A tryptophan stands out from a helix of the target, a SAM domain-containing protein from Caenorhabditis, flanked by phenylalanines and arginines. The binder facing it is a 64-residue miniprotein with three helices. All structures and binding effects described here come from calculation, not experiment.

Target: MDQPQLHKPREPLKVGPRGGKVYTPPGKGMDIRKWNKEDVDMWMTCFLRPDMYPNTYLATTKQQIDGETLYWMVKEPQKDIHQVLQIPFLSYRVMMRNAAAVINKHTEVTFQKNWAKFRARRNRST

Starting binder: MDDPVDFFRDLESPEERRSFRKFIERFAEEYLAPENGHHNSKFSRVLRRLRRLMEEDDRREEED

This is the structural model for those sequences.
């Protein structure tokens, strides 16, 4: 059985104006709720060094955190969840900030698409 | 009309205004949430402006 492949740096996504860089799993967009557990595991390794935090990788795979769960971890944060996950608080904070930035960018993009539809419909009515 | 604020002001139908309000609140609820630690982006200012206009509609309806 092959061992899981160790972390490999992801290329940063281009963010909108003023945005910092965000990271997404390979082949995935910014809709976090569509990420599966393997996507989340890969994304988390961008912020954690498996050689320094081996228990974190194990805890992550055991927790089966998917994108839906990650989304709610951002939207309804629970006290001390980083201790349960064995993630250093500073690393956890960076992860949650990045996840929030991805969620925000997705919301902006989704709004613009739906707003374009509303605008186009009104223009046809004149 | 590129400005969602002006678009809302031009909606005459109560059903259209209600539908647009539901659409906006979906995004505003997520984007303006305190847990996001929000920045003062252009998008956040648009959403806050729209919320104020919708609150004015509610006040006007209650007074009438």
């Amino acid at each position: 059985m092959d061992q899981p492949q160790l972390h490999k740096p992801r290329e940063p996504l281009k963010v909108g104006p003023r945005g910092g860089k965000v990271y997404t799993p390979p082949g995935k967009g910014m809709d976090i709720r569509k990420w599966n557990k393997e996507d989340v595991d890969m994304w988390m390794t961008c912020f954690l060094r498996p050689d320094m935090y081996p228990n974190t990788y194990l805890a992550t795979t055991k927790q089966q955190i998917d994108g839906e769960t990650l989304y709610w971890m951002v939207k309804e944060p629970q006290k001390d969840i980083h201790q349960v996950l064995q993630i250093p608080f500073l690393s956890y904070r960076v992860m949650m900030r990045n996840a929030a930035a991805v969620i925000n960018k997705h919301t902006e993009v989704t709004f613009q698409k739906n707003w374009a539809k509303f605008r186009a419909r009104r223009n046809r009515s004149t | 009309m590129d400005d969602p604020v002006d678009f809302f002001r031009d909606l005459e139908s109560p059903e259209e205004r209600r539908s647009f309000r539901k659409f906006i609140e979906r995004f505003a609820e997520e984007y303006l949430a305190p847990e996001n630690g929000h920045h003062n982006s252009k998008f956040s200012r648009v959403l806050r402006r729209l919320r104020r206009l919708m609150e004015e509609d509610d006040r006007r309806e209650e007074e009438d």

That tryptophan is W115. Residues numbered above 64 belong to the target; lower numbers, and all substitutions, belong to the binder. Initially, binder helices 1 and 2 cover W115, F111 and F118, while the end of helix 2 and the following loop reach K75 and N104. Each variant is made from, and compared with, the current lead, beginning with the starting binder.

What happens with F27H and H39E?

Prediction: A large loss, with no reliable binding arrangement. F27 in helix 2 lies against T107, T110 and F111, a surface that may suit polar histidine less well. Loop residue H39 only grazes N104, but its replacement could also contribute.

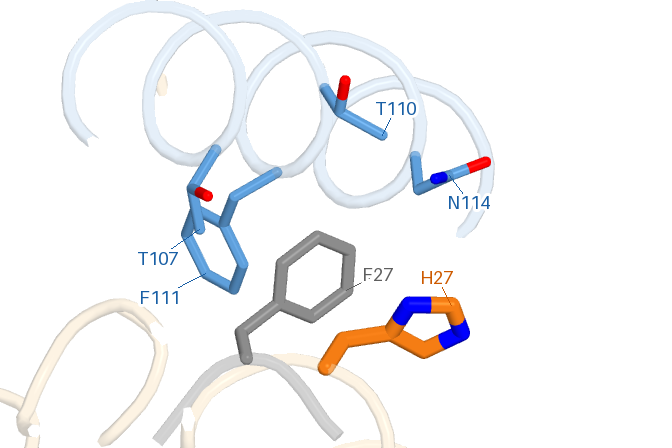
F27H overlaid on the earlier pose near T107, T110, F111 and N114, with the old side chain gray, the new one orange and target residues blue. Dashes in these pictures mark polar contacts in a single prediction; the text counts only contacts that most of the models share.

How do F20Y, F23H, F27I and E35Y fare together?

Prediction: Computed binding drops sharply, and the placement becomes uncertain. These helix 2 phenylalanines cover the stretch from T107 to F118, and loop residue E35 pairs with K75. Disturbed aromatic packing and the removed charge are both possible causes.

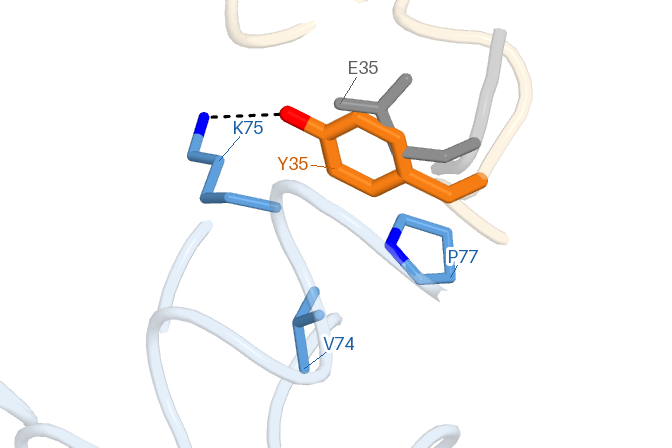
E35Y near V74, K75 and P77.

What about D3A with E35D?

Prediction: The effect is strongly negative, leaving no dependable pose. D3 merely brushes W115, and aspartate keeps the charge that E35 offers K75, though with shorter reach. The contacts do not readily explain so large a loss.

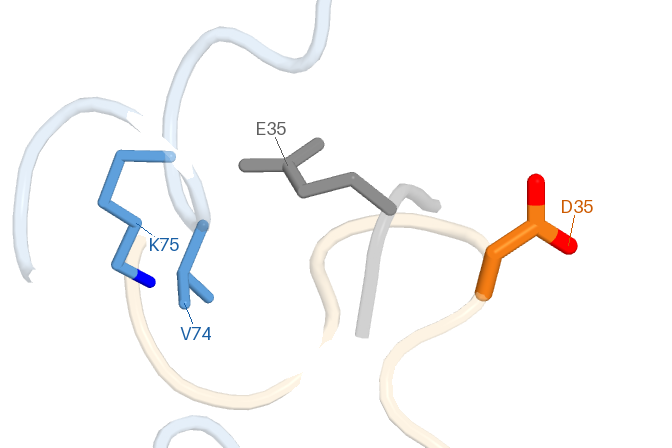
E35D beside V74 and K75.

What do F27Y and E35L do?

Prediction: Computed binding goes up, and this variant becomes the current lead. Y27 keeps the ring against T107, T110 and F111 and adds a hydrogen bond to N114. L35 trades the K75 salt bridge for nonpolar contact with V74 and K75. H39 settles against N104, while N36 loses its hydrogen bonds to K75 and N104. Either substitution could supply the gain.

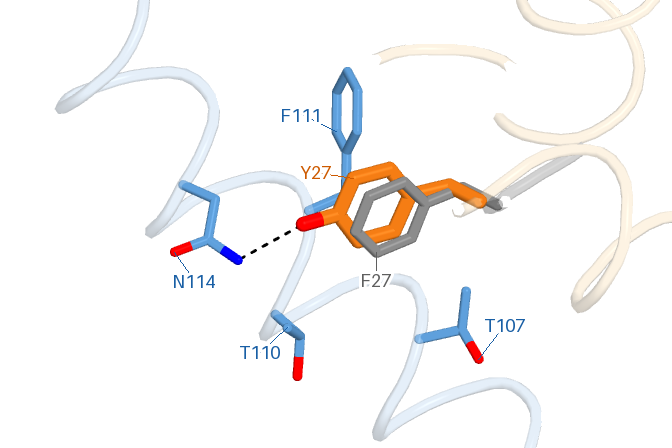
F27Y among T107, T110, F111 and N114.

What follows from L11Q, F23S, E30I and F43I?

Prediction: They are expected to weaken binding greatly, and no trustworthy pose emerges. Serine cannot match the reach of F23 across F111, N114, W115 and F118, and isoleucine lacks the carboxylate E30 presents to Y71 and K75. The contacts of L11 with R122, and of F43 in helix 3 with E108 and F111, are also at stake.

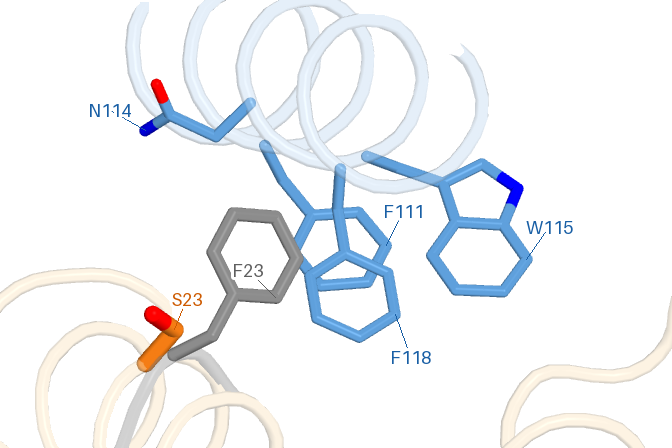
F23S facing F111, N114, W115 and F118.

How does Y31P combine with L35F?

Prediction: The pair is harmful to computed binding. Proline gives up the contacts of Y31 with N104, T107 and E108, including the E108 hydrogen bond, and may distort helix 2. F35 meets M96 instead of V74 and K75, and E30 loses its bonds to Y71 and K75.

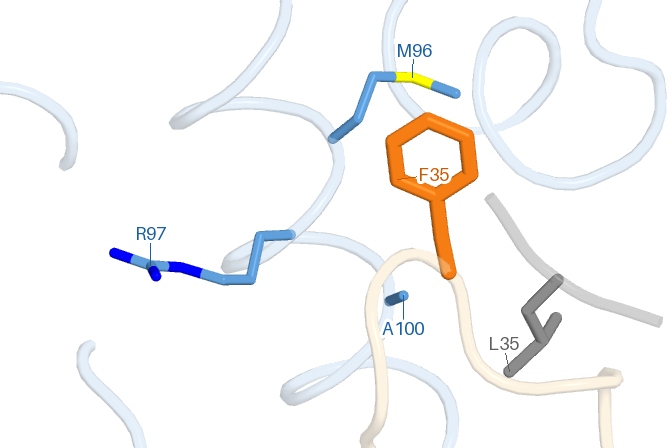
L35F near M96, R97 and A100, with the old binder overlaid on the new pose.

What comes of M1I and H39N?

Prediction: Computed binding goes down. Position 1 only skims W115 and R119 either way. H39 rests against N104 and hydrogen-bonds to it, whereas the smaller asparagine hardly reaches it, which may explain the loss. L35 also leaves K75, although D10 gains a salt bridge with R122.

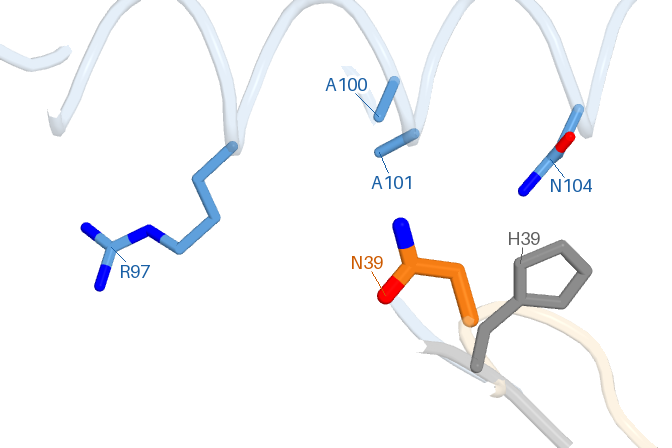
H39N near R97, A100, A101 and N104, with the old binder overlaid on the new pose.

What if F7M, E16P, S41D and F43Y come together?

Prediction: A steep loss, with the binder's position unresolved. Methionine removes the helix 1 ring that meets W115, F118, R119 and R122, and proline removes the E16 salt bridge with R122. D41 and Y43 alter positions beside acidic E108, where added negative charge may be unwelcome.

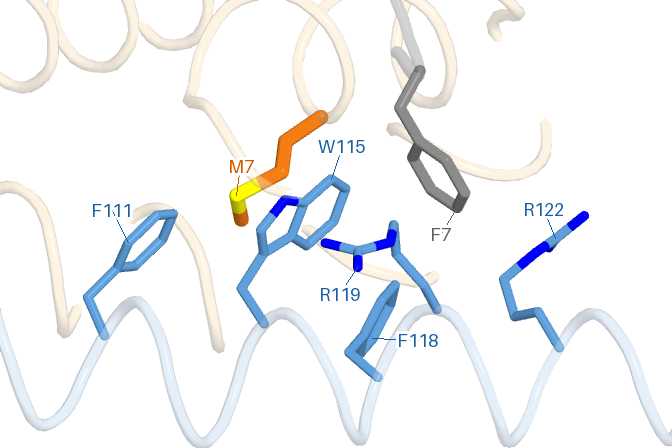
F7M overlaid on the earlier pose near W115, F118, R119 and R122.

How about M1S and L11G?

Prediction: The effect is negative. Loop residue L11 leans against R122, whose long side chain offers nonpolar surface, and glycine retains only a faint contact. That seems likelier to matter than position 1 losing its light touch on W115.

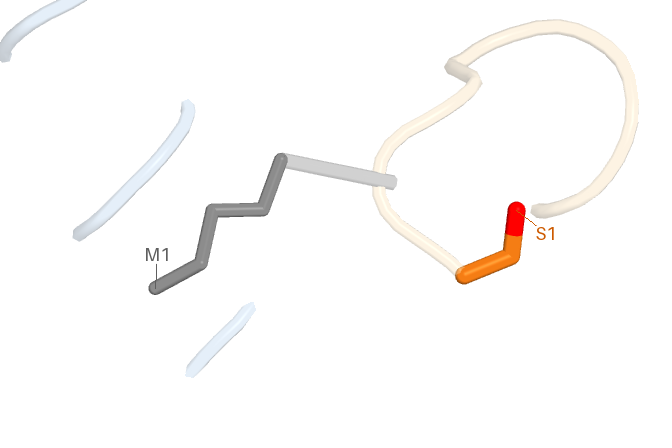
M1S, with the old binder overlaid on the new pose and no target residue close enough to draw.

Where do F7Y, A33S, H38P and E63R take the design?

Prediction: They are expected to strengthen binding, and all four enter the current lead. Y7 meets W115, F118, R119 and R122 just as phenylalanine does. Position 33 still only grazes K75, positions 38 and 63 make no lasting target contact, and H39 loses its packing against N104. The contacts leave this gain unexplained.

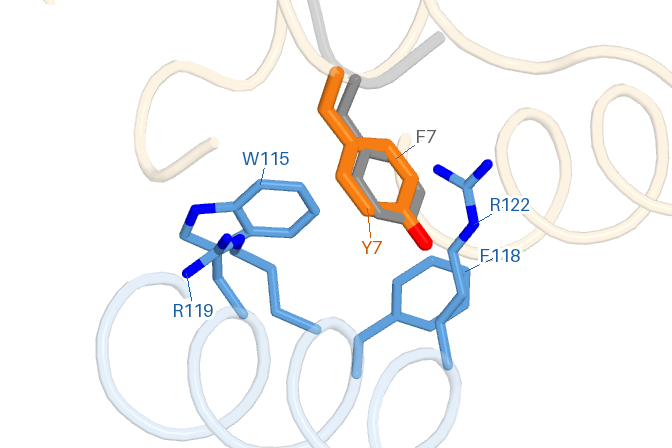
F7Y against W115, F118, R119 and R122.

What is the effect of L11Y, F20L, I24Y and P34V?

Prediction: Computed binding falls steeply, and the binder shifts. Y11 extends from R122 to W115 and F118, and V34 brushes K75, I103 and N104. However, L20 keeps only W115, losing F118, and Y24 lacks the F111 contact of isoleucine. D2 and P4 also leave W115, so the new contacts apparently cannot compensate.

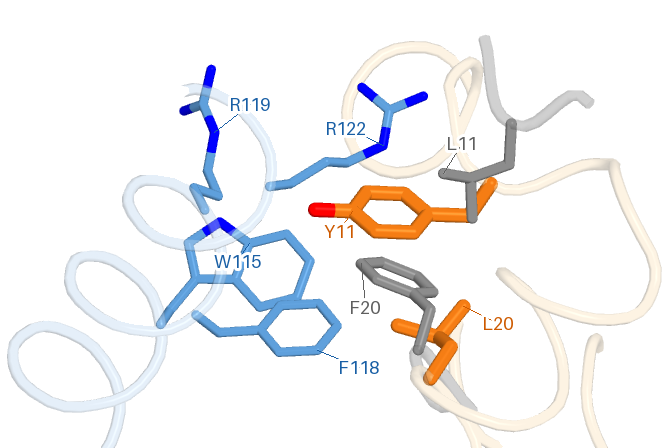
L11Y and F20L near W115, F118, R119 and R122.

What does P4A do alone?

Prediction: It is very harmful to computed binding. Proline at the start of helix 1 touches both F111 and W115; alanine reaches only W115. The D2 backbone bond to W115 and the Y31 bond to E108 disappear, despite new contacts from M1 and D3. The rigid ring probably both fills space and positions the binder's N-terminus.

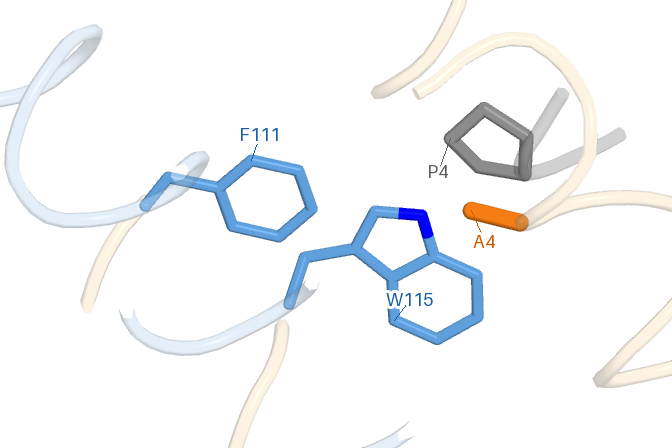
P4A beside F111 and W115.

And P34G alone?

Prediction: A gain, which joins the current lead. P34, in the loop after helix 2, has no persistent target contact, and glycine only skims V74, K75 and P77. Its neighbor L35, however, gains a backbone-to-backbone hydrogen bond with V74 and side-chain contact with V74 and M96. Glycine's flexibility probably lets the loop settle closer.

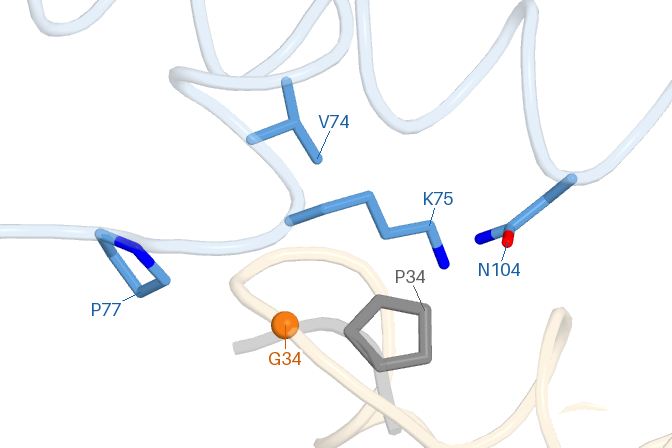
P34G near V74, K75, P77 and N104.

How do F23R and Y27P fare?

Prediction: The effect is heavily negative, with no credible pose. Both remove rings that meet F111, and the Y27 hydroxyl that bonds to N114 goes too. Arginine brings charge to a largely aromatic surface, while proline may kink helix 2.

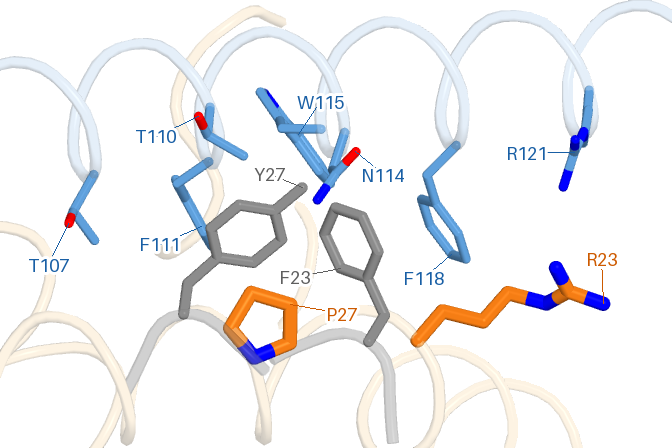
F23R and Y27P facing T107, T110, F111, N114, W115 and F118.

What happens with D2Y, P4I, Y7R and S41N?

Prediction: Computed binding plunges, and no clear pose remains. D2, P4 and Y7 all engage W115, while S41 just grazes E108. Losing the proline fits the P4A result, and R7 may be repelled by R119 and R122.

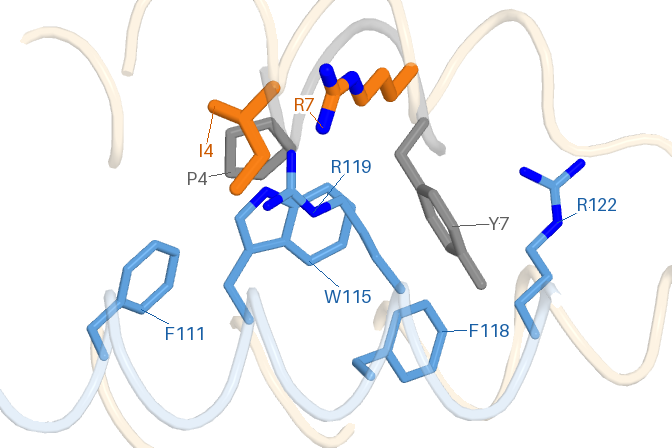
Y7R and P4I near F111, W115, F118, R119 and R122.

What about D3A, F23G, I24V and E30P?

Prediction: A large loss, without a settled pose. Beyond the peripheral D3 change, the variant removes the F23 ring, shortens I24 beside F111 and eliminates the E30 side chain that bonds to Y71 and K75. Glycine and proline may also destabilize helix 2.

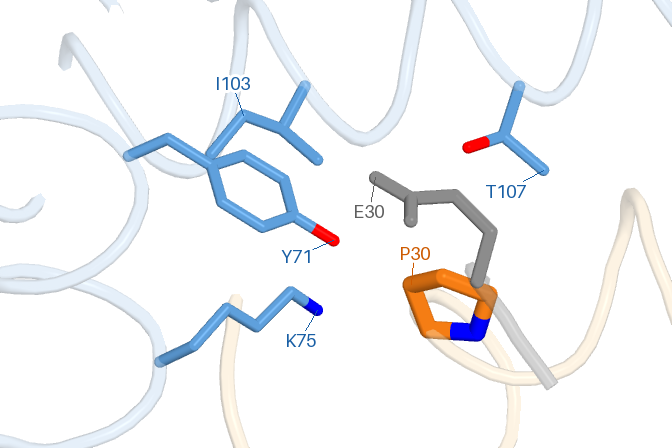
E30P near Y71, K75, I103 and T107.

What do Y27H and F43K bring?

Prediction: They are expected to weaken binding markedly, and the pose moves. H27 still hydrogen-bonds to N114 but leaves T107, T110 and F111. K43 forms a salt bridge with E108 but gives up F111, and E30 loses its bonds to K75. Polar pairing seems a poor substitute for aromatic cover here.

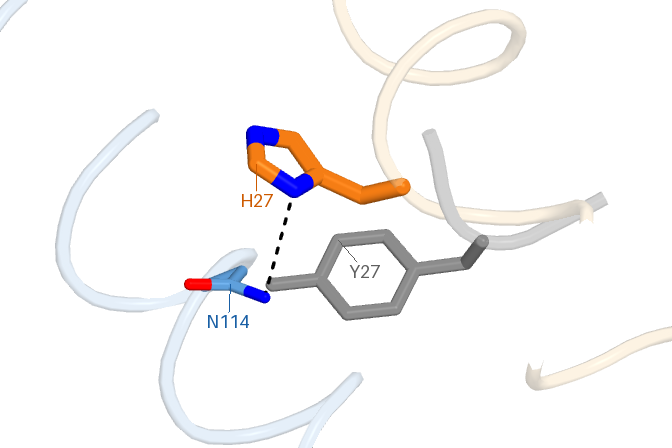
Y27H beside N114, with the old binder overlaid on the new pose.

How do P4A, Y7T, L11F and Y31F combine?

Prediction: The effect is strongly negative. A4 again misses F111, T7 loses F118, and F31, lacking the hydroxyl, loses E108. F11 adds contact with F118, but F23 leaves it. Since P4A is very costly alone, the others' share is unclear.

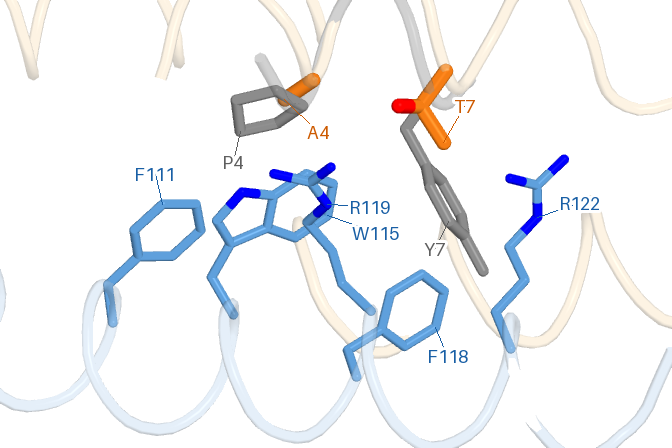
Y7T and P4A near F111, W115, F118 and R122.

What results from M1R, P4D, L11F and N36H?

Prediction: Computed binding goes far down, with no convincing placement. Aspartate puts charge where P4 meets F111 and W115. N36 nestles against V74 and A100 and hydrogen-bonds to K75 and N104, a fit that bulkier histidine may spoil. The changes at position 1, near R119, and position 11, against R122, could also contribute.

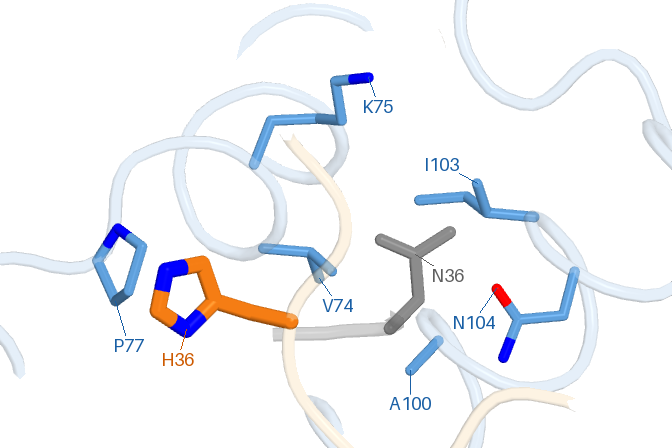
N36H among V74, K75, A100 and N104.

The best design overall carries F7Y, F27Y, A33S, P34G, E35L, H38P and E63R. It is predicted to bind far better than the start, with a confidently modelled interface.

Final binder: MDDPVDYFRDLESPEERRSFRKFIERYAEEYLSGLNGPHNSKFSRVLRRLRRLMEEDDRREERD

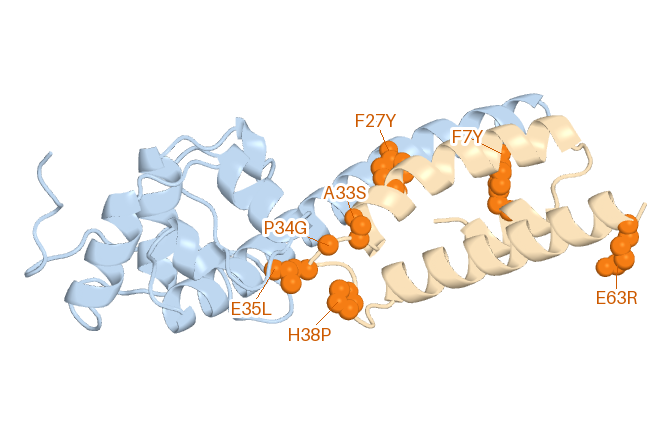
The final complex, with the target pale blue, the binder pale orange and side chains that differ from the start as orange spheres.

The predictions favor broad nonpolar cover of the target's F111, W115 and F118: proline at binder position 4, aromatic rings at 7, 20, 23 and 43, and isoleucine at 24, with leucine at 11 against R122. Tyrosines suit 27 and 31, combining packing with hydrogen bonds to N114 and E108. Toward Y71, V74, K75 and N104, the favored arrangement is glutamate at 30, flexible glycine at 34, leucine at 35 and asparagine at 36.

The predictions argue against shrinking or charging the residues over the aromatic patch, placing proline within helix 2, or trading rings for polar contacts. Only the preferences at 4 and 34 rest on single substitutions; the rest are inferred from grouped changes and modelled contacts.